Redesigning an antibody against D-fructose-6-phosphate amidotransferase

The target was a Pseudomonadota protein annotated as D-fructose-6-phosphate amidotransferase, possibly a single domain of it: MAAYVIAEVNVTEPKSYEEYRKLVPATLEKHGGRFLVRGGAVETKEGGWAPARIVVLEFSSMAQARNWYHSPEYQQALAIRLKTADSKVIFVEGA

The starting binder was an antibody Fv with a heavy and a light chain: VH: EVKLQESGGGLVQPGGSLKLSCATSGFTFSNYFMYWVRQTPEKRLEWVAYIFGYVSLTYYPDTVKGRFTISRDNAKNTLYLQMSRLKSEDTAMYYCARSKDRNGLAYWGQGTTVTVSS VL: DIVLTQSPSSLSASLGDTITITCHASQNVYTAVSWYQQKPGNIPKLLIYKASNLQTGVPSRFSGSGSGTGFTLTISSLQPEDIATYYCQQDHLYTATFGGGTKLEIK

Computed backbone of the complex, before any changes:
Amino acid sequence: MAAYVIAEVNVTEPKSYEEYRKLVPATLEKHGGRFLVRGGAVETKEGGWAPARIVVLEFSSMAQARNWYHSPEYQQALAIRLKTADSKVIFVEGA
Amino acid sequence: EVKLQESGGGLVQPGGSLKLSCATSGFTFSNYFMYWVRQTPEKRLEWVAYIFGYVSLTYYPDTVKGRFTISRDNAKNTLYLQMSRLKSEDTAMYYCARSKDRNGLAYWGQGTTVTVSS
Amino acid sequence: DIVLTQSPSSLSASLGDTITITCHASQNVYTAVSWYQQKPGNIPKLLIYKASNLQTGVPSRFSGSGSGTGFTLTISSLQPEDIATYYCQQDHLYTATFGGGTKLEIK
């Protein structure tokens, strides 16, 4: 079953956050992940939910998503994201 | 409940080595930035190392880089500071601390004293 | 390294006063500044994180402001228990530098 990583991101340090964004594509390629959504336009429909930035990643399994997240290369990028953005991240198993 | 407790301080001669420990409980260790912060006899606060992530990314100021090593043992929920080639200016109270989330040190241990003296 | 310059180094004020302490960063740290209180004989206590967010359990007479290179801690309605040394700290990206401290006394 596919796995999805869904992130709601509020960037607090835009210039420094770009360093994170530049590192992420190579980490995904190495672990079989891909962007489905990378900060695309958001339209609020219900519940007053108006996130500033949404990222959706796809992996072939929850195990691959976990391997990516805990990898040395992603962990280096993550340390930057945690200092430059307020974010909420979940892993969701696909249908 | 988050708990931090340092140990391993003591008297050591210049050029000596010492390993500090910080026992932790009440949180998932790899999810937070963990710090060693020292307070000098003049009451100045100085960070000396921090560590993050499942792969233990480490960071140091130039004043201790190459002499101090931060590490951790996830199975024991313990943070370490290995100090080598100690100098008199390393004399301080050493605190273990955890970030609130990613900014701000919300949790501090009681400290352990290191004295570097002939 | 990012240097934090804290002013004043010491301060004497009366009960009920409003006082301010400033912290200047040698380069842009955005809002990555925290403030700590250390009473004599105690460990440091977080007051403010991310420049202006009040830590849980801290009285609302404490407030923080600033961004970039200039930051301020304000204590209104000064109380006897506010006798302490106050420190600013930046944790922008790779470093975690502290200011030199401000010793507050109540006359």

All structures and binding outcomes here were computed, and none was measured. Numbering runs sequentially along each chain. Antibody residues are marked heavy or light, and the others belong to the target.

The site was mostly helical, covering the target's Pro72 to Thr84, nearby Asp86 and a second patch around Glu13. In the starting model, heavy CDR-H2 lay against Gln75, Gln76, Ala79 and Leu82. The target's Lys83 was surrounded by heavy Phe33, heavy Tyr35, light Asp91 and light Leu93, while light Lys50 formed a salt bridge with Asp86.

The first variant changed heavy leucine 57 to glutamate and light tyrosine 94 to asparagine. Predicted affinity fell sharply. Heavy Leu57 had rested against Gln75 and Gln76, and light Tyr94 had grazed Glu19 and Ile80, but the variant could not be placed reliably on the target. Trading two large, mostly nonpolar side chains for polar ones may have cost packing, though neither swap could be blamed individually.

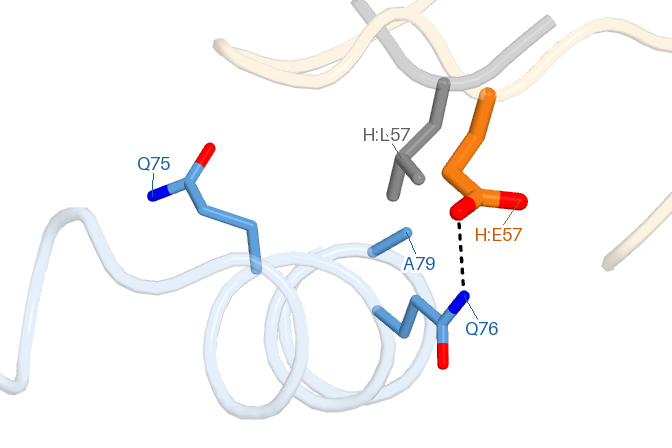
Heavy leucine 57 to glutamate near the target's Gln75, Gln76 and Ala79, with the old side chain gray, the new one orange and target residues blue. Throughout, dashed lines are the polar contacts of just the one model drawn; a bond that most other predictions lack is treated as absent in the text.

Changing light histidine 92 to lysine was predicted to improve binding. In CDR-L3, the histidine had hydrogen-bonded to Glu13, whereas the lysine only brushed Glu13 and Ser16. Light Tyr30 gained contact with Pro14, and heavy Leu57 lost contact with Gln75. A positive charge may suit this acidic neighborhood even without a salt bridge. The swap was kept in the best design so far.

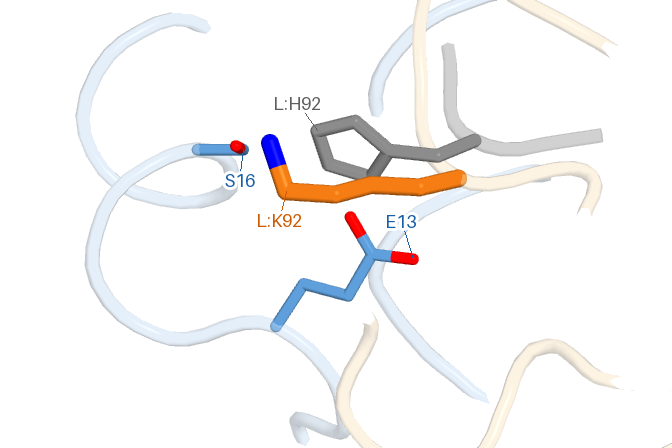
Light histidine 92 to lysine beside the target's Glu13 and Ser16.

Light tyrosine 30 to leucine was tried with light aspartate 91 to arginine. The calculation strongly disfavored the pair. The tyrosine, in CDR-L1, had covered Glu13 and Pro14, and the aspartate had formed a salt bridge with Lys83. No dependable complex emerged. Arginine next to Lys83 could turn attraction into repulsion, but the loss of the ring might also have mattered.

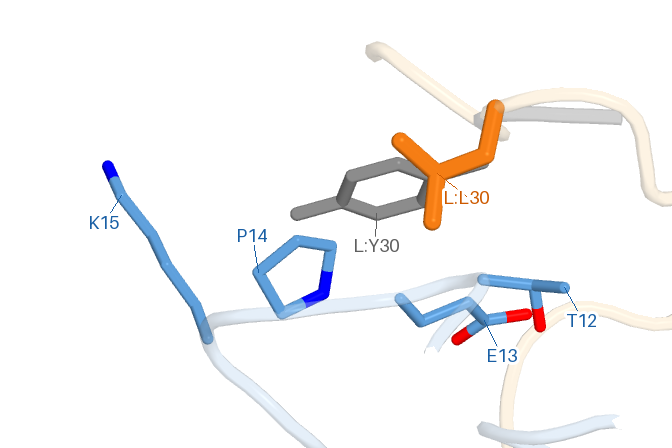
Light tyrosine 30 to leucine, overlaid on the earlier pose, with the target's Thr12 through Lys15.

With heavy phenylalanine 52 changed to leucine, the modelled interface deteriorated. The CDR-H2 ring had packed against Leu78, Ala79 and Leu82, and without it the binding mode became uncertain. Leucine is also hydrophobic, so the size and flat shape of the ring probably mattered on this nonpolar patch.

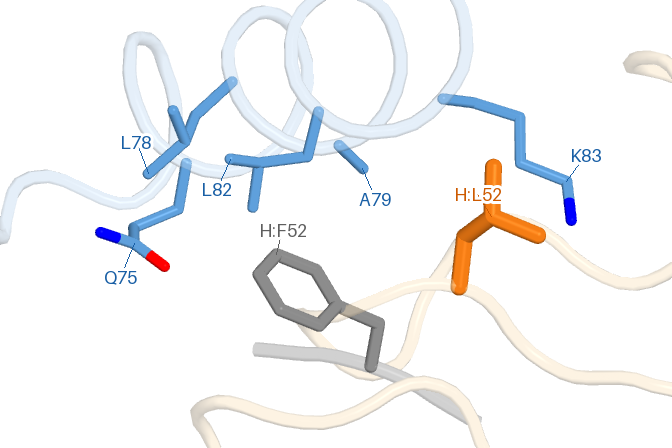
Heavy phenylalanine 52 to leucine near the target's Leu78, Ala79 and Leu82.

The next variant combined heavy tyrosine 50 to histidine with light leucine 93 to arginine. It underperformed badly in silico. Heavy Tyr50 had only skimmed Lys83, but light Leu93 had nestled against Ile80, Lys83 and Thr84. The variant found no convincing position. A positive charge in a largely nonpolar spot beside a lysine was a plausible cause, although the two swaps were not separated.

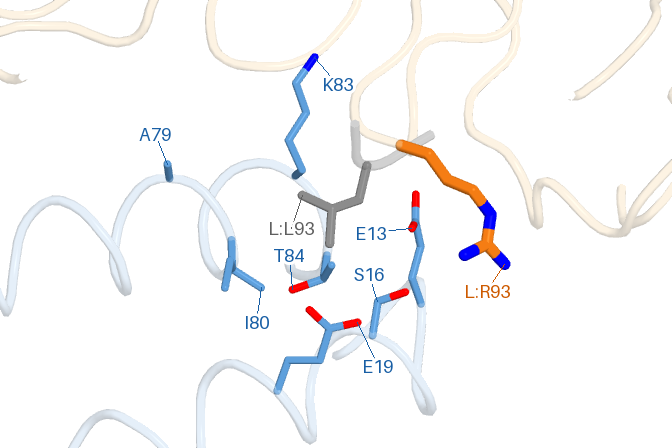
Light leucine 93 to arginine, overlaid on the earlier pose, near the target's Ile80, Lys83 and Thr84.

Light leucine 93 to tyrosine, together with light tyrosine 94 to lysine, was predicted to impair binding severely. These swaps replaced the leucine against Ile80, Lys83 and Thr84 and a tyrosine that by then hydrogen-bonded to Glu19. The model could not settle on a complex. A ring may have been too bulky at light 93, and the chance of a lysine pairing with Glu19 did not rescue the variant.

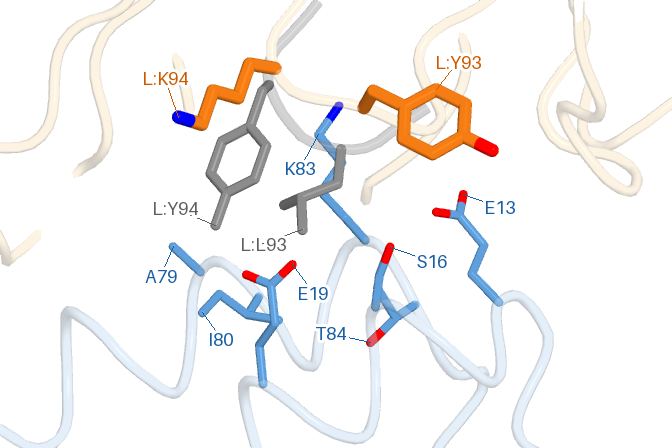
Light leucine 93 to tyrosine and tyrosine 94 to lysine, overlaid on the earlier pose, near the target's Glu19, Ile80 and Lys83.

Heavy tyrosine 59 to serine and light leucine 93 to isoleucine left predicted affinity about level. Isoleucine, similar in size to leucine, kept the contacts with Ile80, Lys83 and Thr84. The serine made no steady contact, but the tyrosine had only grazed Ala79 and apparently had little to lose. Nearby, heavy Tyr54 lost its packing against His70 and its backbone hydrogen bond to Gln75. Neither swap was kept.

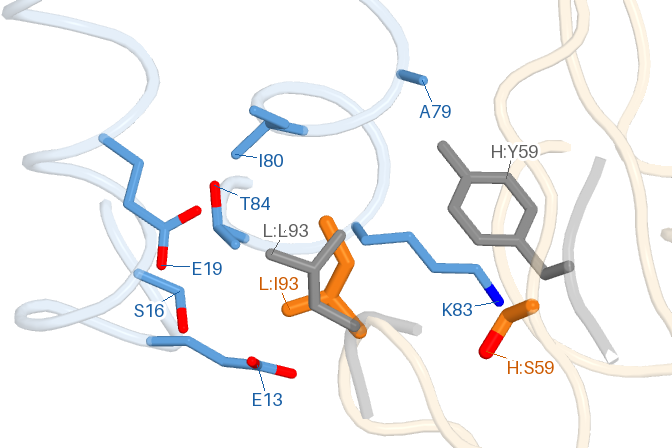
Light leucine 93 to isoleucine and heavy tyrosine 59 to serine, with the target's Ala79, Ile80, Lys83 and Thr84.

Heavy valine 55 to leucine came with heavy leucine 57 to isoleucine. The calculation was essentially indifferent. Heavy 55 still touched Pro72 and heavy 57 still touched Gln76, suggesting that this edge accepts several aliphatic shapes. Elsewhere some packing was gained, while polar contacts were lost, including the salt bridge from light Asp91 to Lys83. The best design so far stayed as it was.

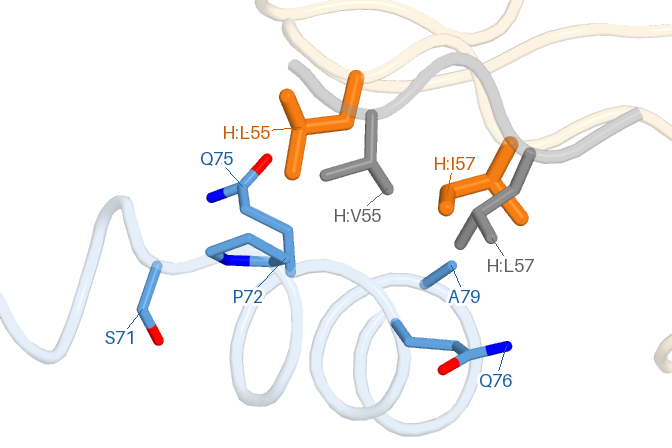
Heavy valine 55 to leucine and leucine 57 to isoleucine beside the target's Pro72, Gln75 and Gln76.

When heavy arginine 102 was changed to glutamine, predicted affinity dropped steeply. This CDR-H3 arginine had hydrogen-bonded to the backbone of Leu82 and Ala85, formed a salt bridge with Asp86 and bonded to Lys83 through its own backbone. The variant had no trustworthy placement. Glutamine, shorter and neutral, evidently could not stand in here, though that did not show which property was missed.

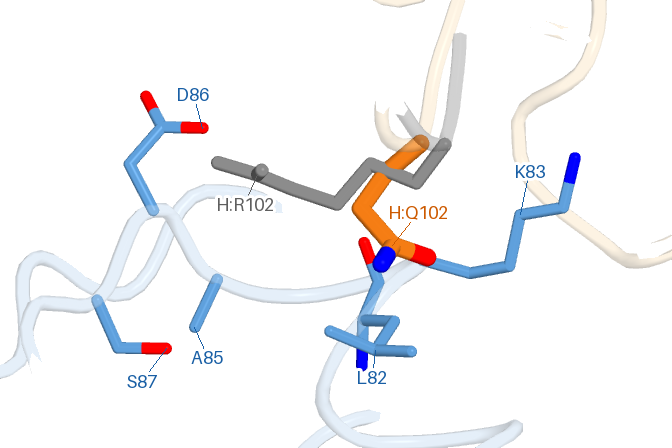
Heavy arginine 102 to glutamine, overlaid on the earlier pose, with the target's Leu82, Lys83, Ala85 and Asp86.

Changing heavy arginine 102 to lysine made little difference to predicted binding. Lysine retained the salt bridge with Asp86, the packing against Leu82 and the hydrogen bonds to Lys83 and Ala85, although the bond to the Leu82 backbone disappeared. Another long, positive side chain could apparently do much the same job. The arginine stayed.

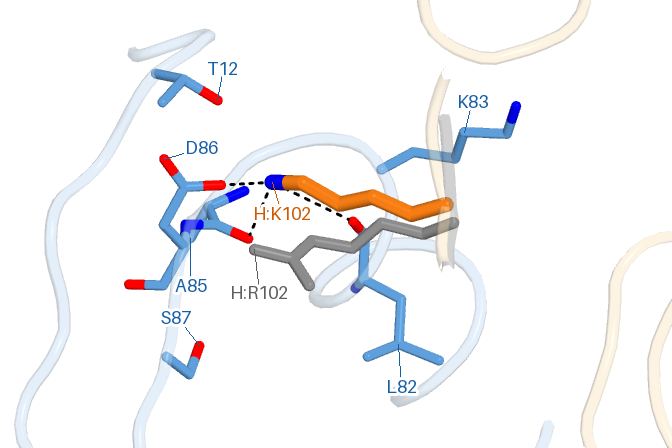
Heavy arginine 102 to lysine with the target's Leu82, Lys83, Ala85 and Asp86.

Heavy tyrosine 54 to proline was paired with heavy arginine 102 to phenylalanine. The modelled interface deteriorated greatly. Heavy Tyr54 had packed against and hydrogen-bonded to His70 and Gln75, and the variant could not be positioned with confidence. Proline restricts a loop's backbone, and phenylalanine offers no side-chain hydrogen bonds near Ala85 and Asp86, so either could have been responsible.

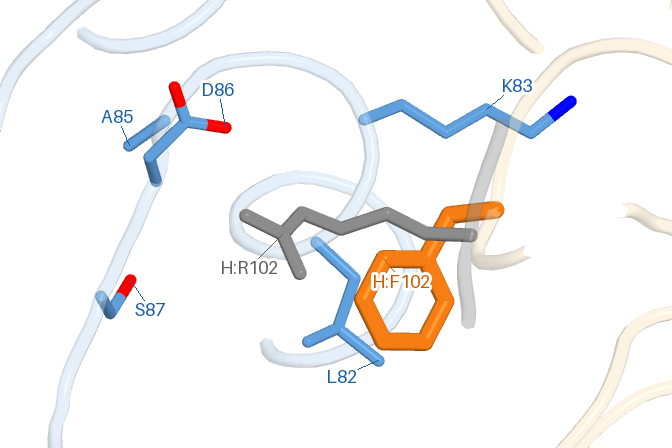
Heavy arginine 102 to phenylalanine near the target's Leu82, Ala85 and Asp86.

Light tyrosine 30 to leucine was then tried by itself, and it was heavily disfavored by the calculation. With the ring gone from Glu13 and Pro14, no reliable complex formed. Aromatic rings often stack well on proline, which may explain why leucine was a poor substitute. This swap was thus enough to account for the earlier result with light Arg91, leaving that charge reversal unjudged.

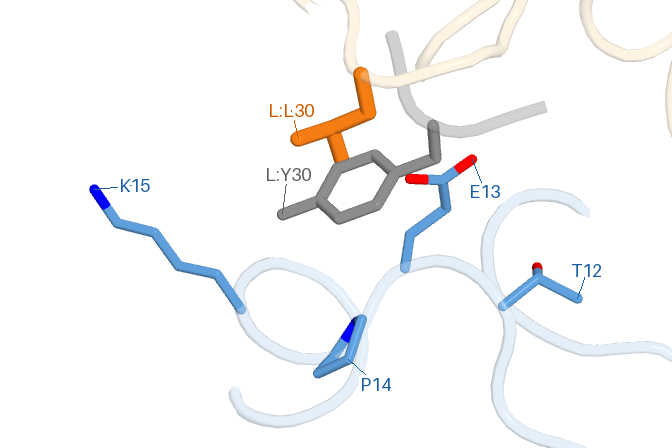
Light tyrosine 30 to leucine beside the target's Glu13 and Pro14.

A variant with heavy leucine 57 to methionine and heavy arginine 102 to histidine outperformed the best design so far in silico. Methionine kept the contact with Gln76. Histidine kept the packing against Leu82 and the backbone bond to Lys83, but gave up the Asp86 salt bridge and the bonds to the Leu82 and Ala85 backbone. Heavy Tyr50 settled against Lys83 and light Lys92 against Glu13, but both had done so in variants with no predicted gain. The contacts therefore did not explain the result, though they showed that the salt bridge from heavy 102 was dispensable. Both swaps were carried forward, with the credit undivided.

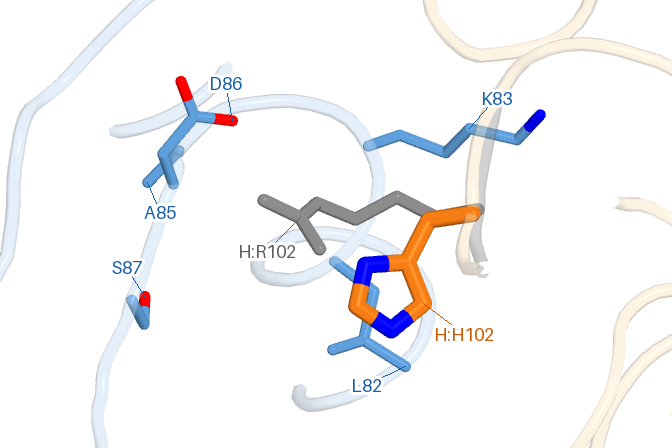
Heavy arginine 102 to histidine with the target's Leu82, Lys83, Ala85 and Asp86.

Heavy asparagine 103 was changed to lysine, and predicted affinity rose. The CDR-H3 asparagine had scarcely reached Leu82 and Lys83. The longer lysine formed a salt bridge with Glu13, packed against Lys83 and hydrogen-bonded to its backbone. Linking the two parts of the site probably outweighed the loss of a contact between light Tyr30 and Thr12. The swap was retained.

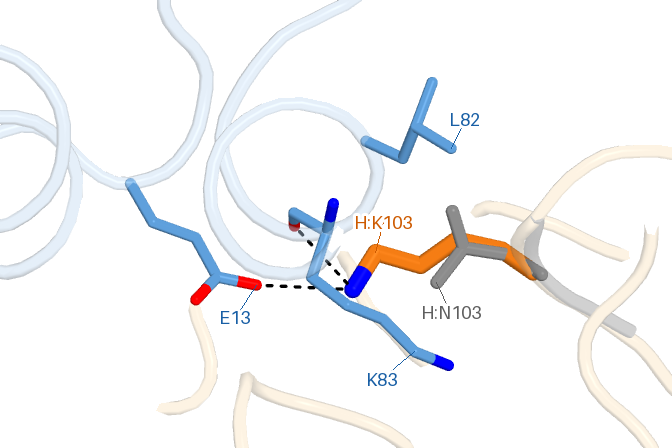
Heavy asparagine 103 to lysine with the target's Glu13, Leu82 and Lys83.

Heavy phenylalanine 52 to tyrosine, combined with light leucine 93 to isoleucine, was favored by the calculation. Tyrosine kept a ring against Ala79 and Leu82 but no longer touched Leu78. Isoleucine preserved the packing against Ile80, Lys83 and Thr84 and a backbone hydrogen bond to Glu13. Heavy Tyr54 lost its backbone bond to Gln75, and no new contact accounted for the gain. The isoleucine had earlier been part of a neutral pair, which did not settle its share here. Both swaps joined the best design so far.

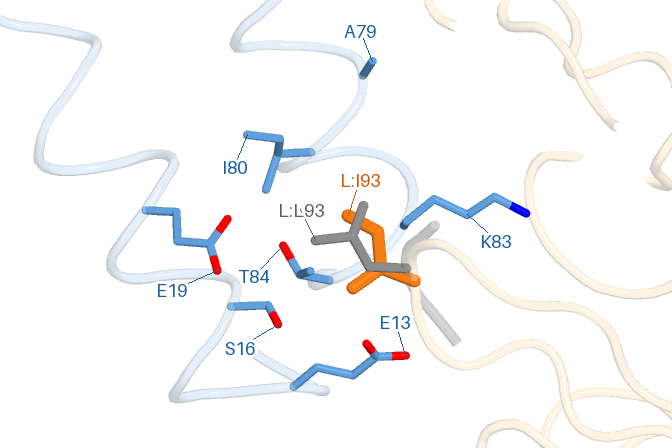
Light leucine 93 to isoleucine near the target's Glu13, Ile80, Lys83 and Thr84.

Light tyrosine 30 to asparagine and light isoleucine 93 to threonine were tried together. Predicted affinity fell a long way, and the binding mode became uncertain. One swap removed the ring from Glu13 and Pro14, and the other put a smaller, polar side chain where isoleucine had met Ile80, Lys83 and Thr84. Lost packing at either place could explain the outcome.

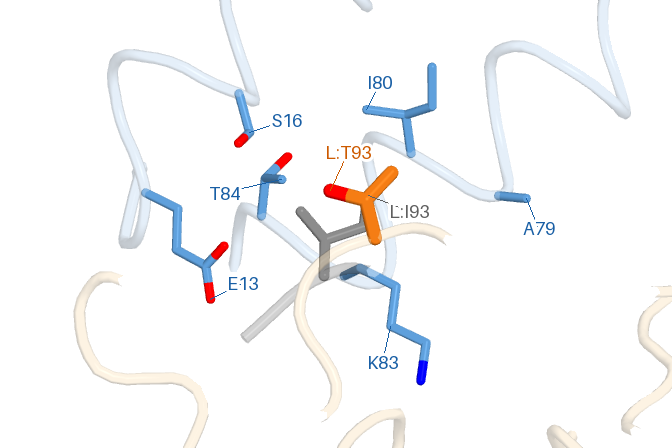
Light isoleucine 93 to threonine near the target's Ile80, Lys83 and Thr84.

The best design overall carried heavy Tyr52, Met57, His102 and Lys103 with light Lys92 and Ile93. It had a confidently modelled interface and was predicted to bind far better than the starting antibody.

Its sequence was: VH: EVKLQESGGGLVQPGGSLKLSCATSGFTFSNYFMYWVRQTPEKRLEWVAYIYGYVSMTYYPDTVKGRFTISRDNAKNTLYLQMSRLKSEDTAMYYCARSKDHKGLAYWGQGTTVTVSS VL: DIVLTQSPSSLSASLGDTITITCHASQNVYTAVSWYQQKPGNIPKLLIYKASNLQTGVPSRFSGSGSGTGFTLTISSLQPEDIATYYCQQDKIYTATFGGGTKLEIK

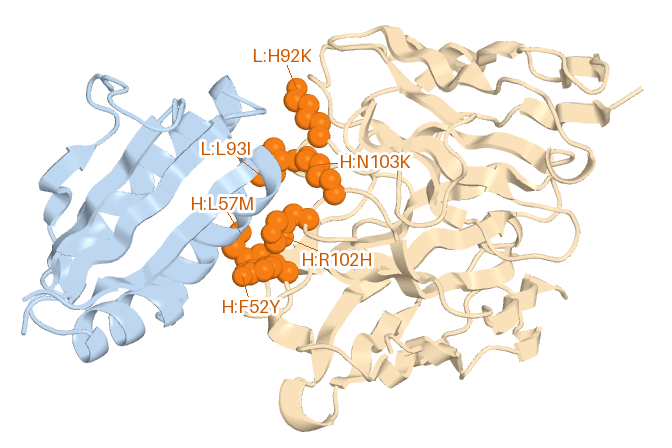
The whole final complex, with the target pale blue, the antibody pale orange and side chains that differ from the start as orange spheres.

Against this target, the predictions favored a binder that surrounded Lys83 and also engaged Glu13. Heavy Phe33, Tyr35 and Tyr50 met Lys83, light Tyr94 bonded to Glu19 and light Lys50 paired with Asp86, though none of these was tested alone. The clearest preferences were for aromatic rings at light 30, over Glu13 and Pro14, and at heavy 52, over Ala79 and Leu82, along with lysines at heavy 103 and light 92 near Glu13. Leucine or isoleucine suited light 93, and leucine, isoleucine or methionine suited heavy 57. Heavy 102 accepted arginine, lysine or histidine.

The calculations argued against replacing either ring with leucine, and against glutamine at heavy 102. On weaker evidence from paired swaps, they also disfavored charged, polar or bulky residues at light 93, glutamate at heavy 57, proline at heavy 54 and loss of light Tyr94.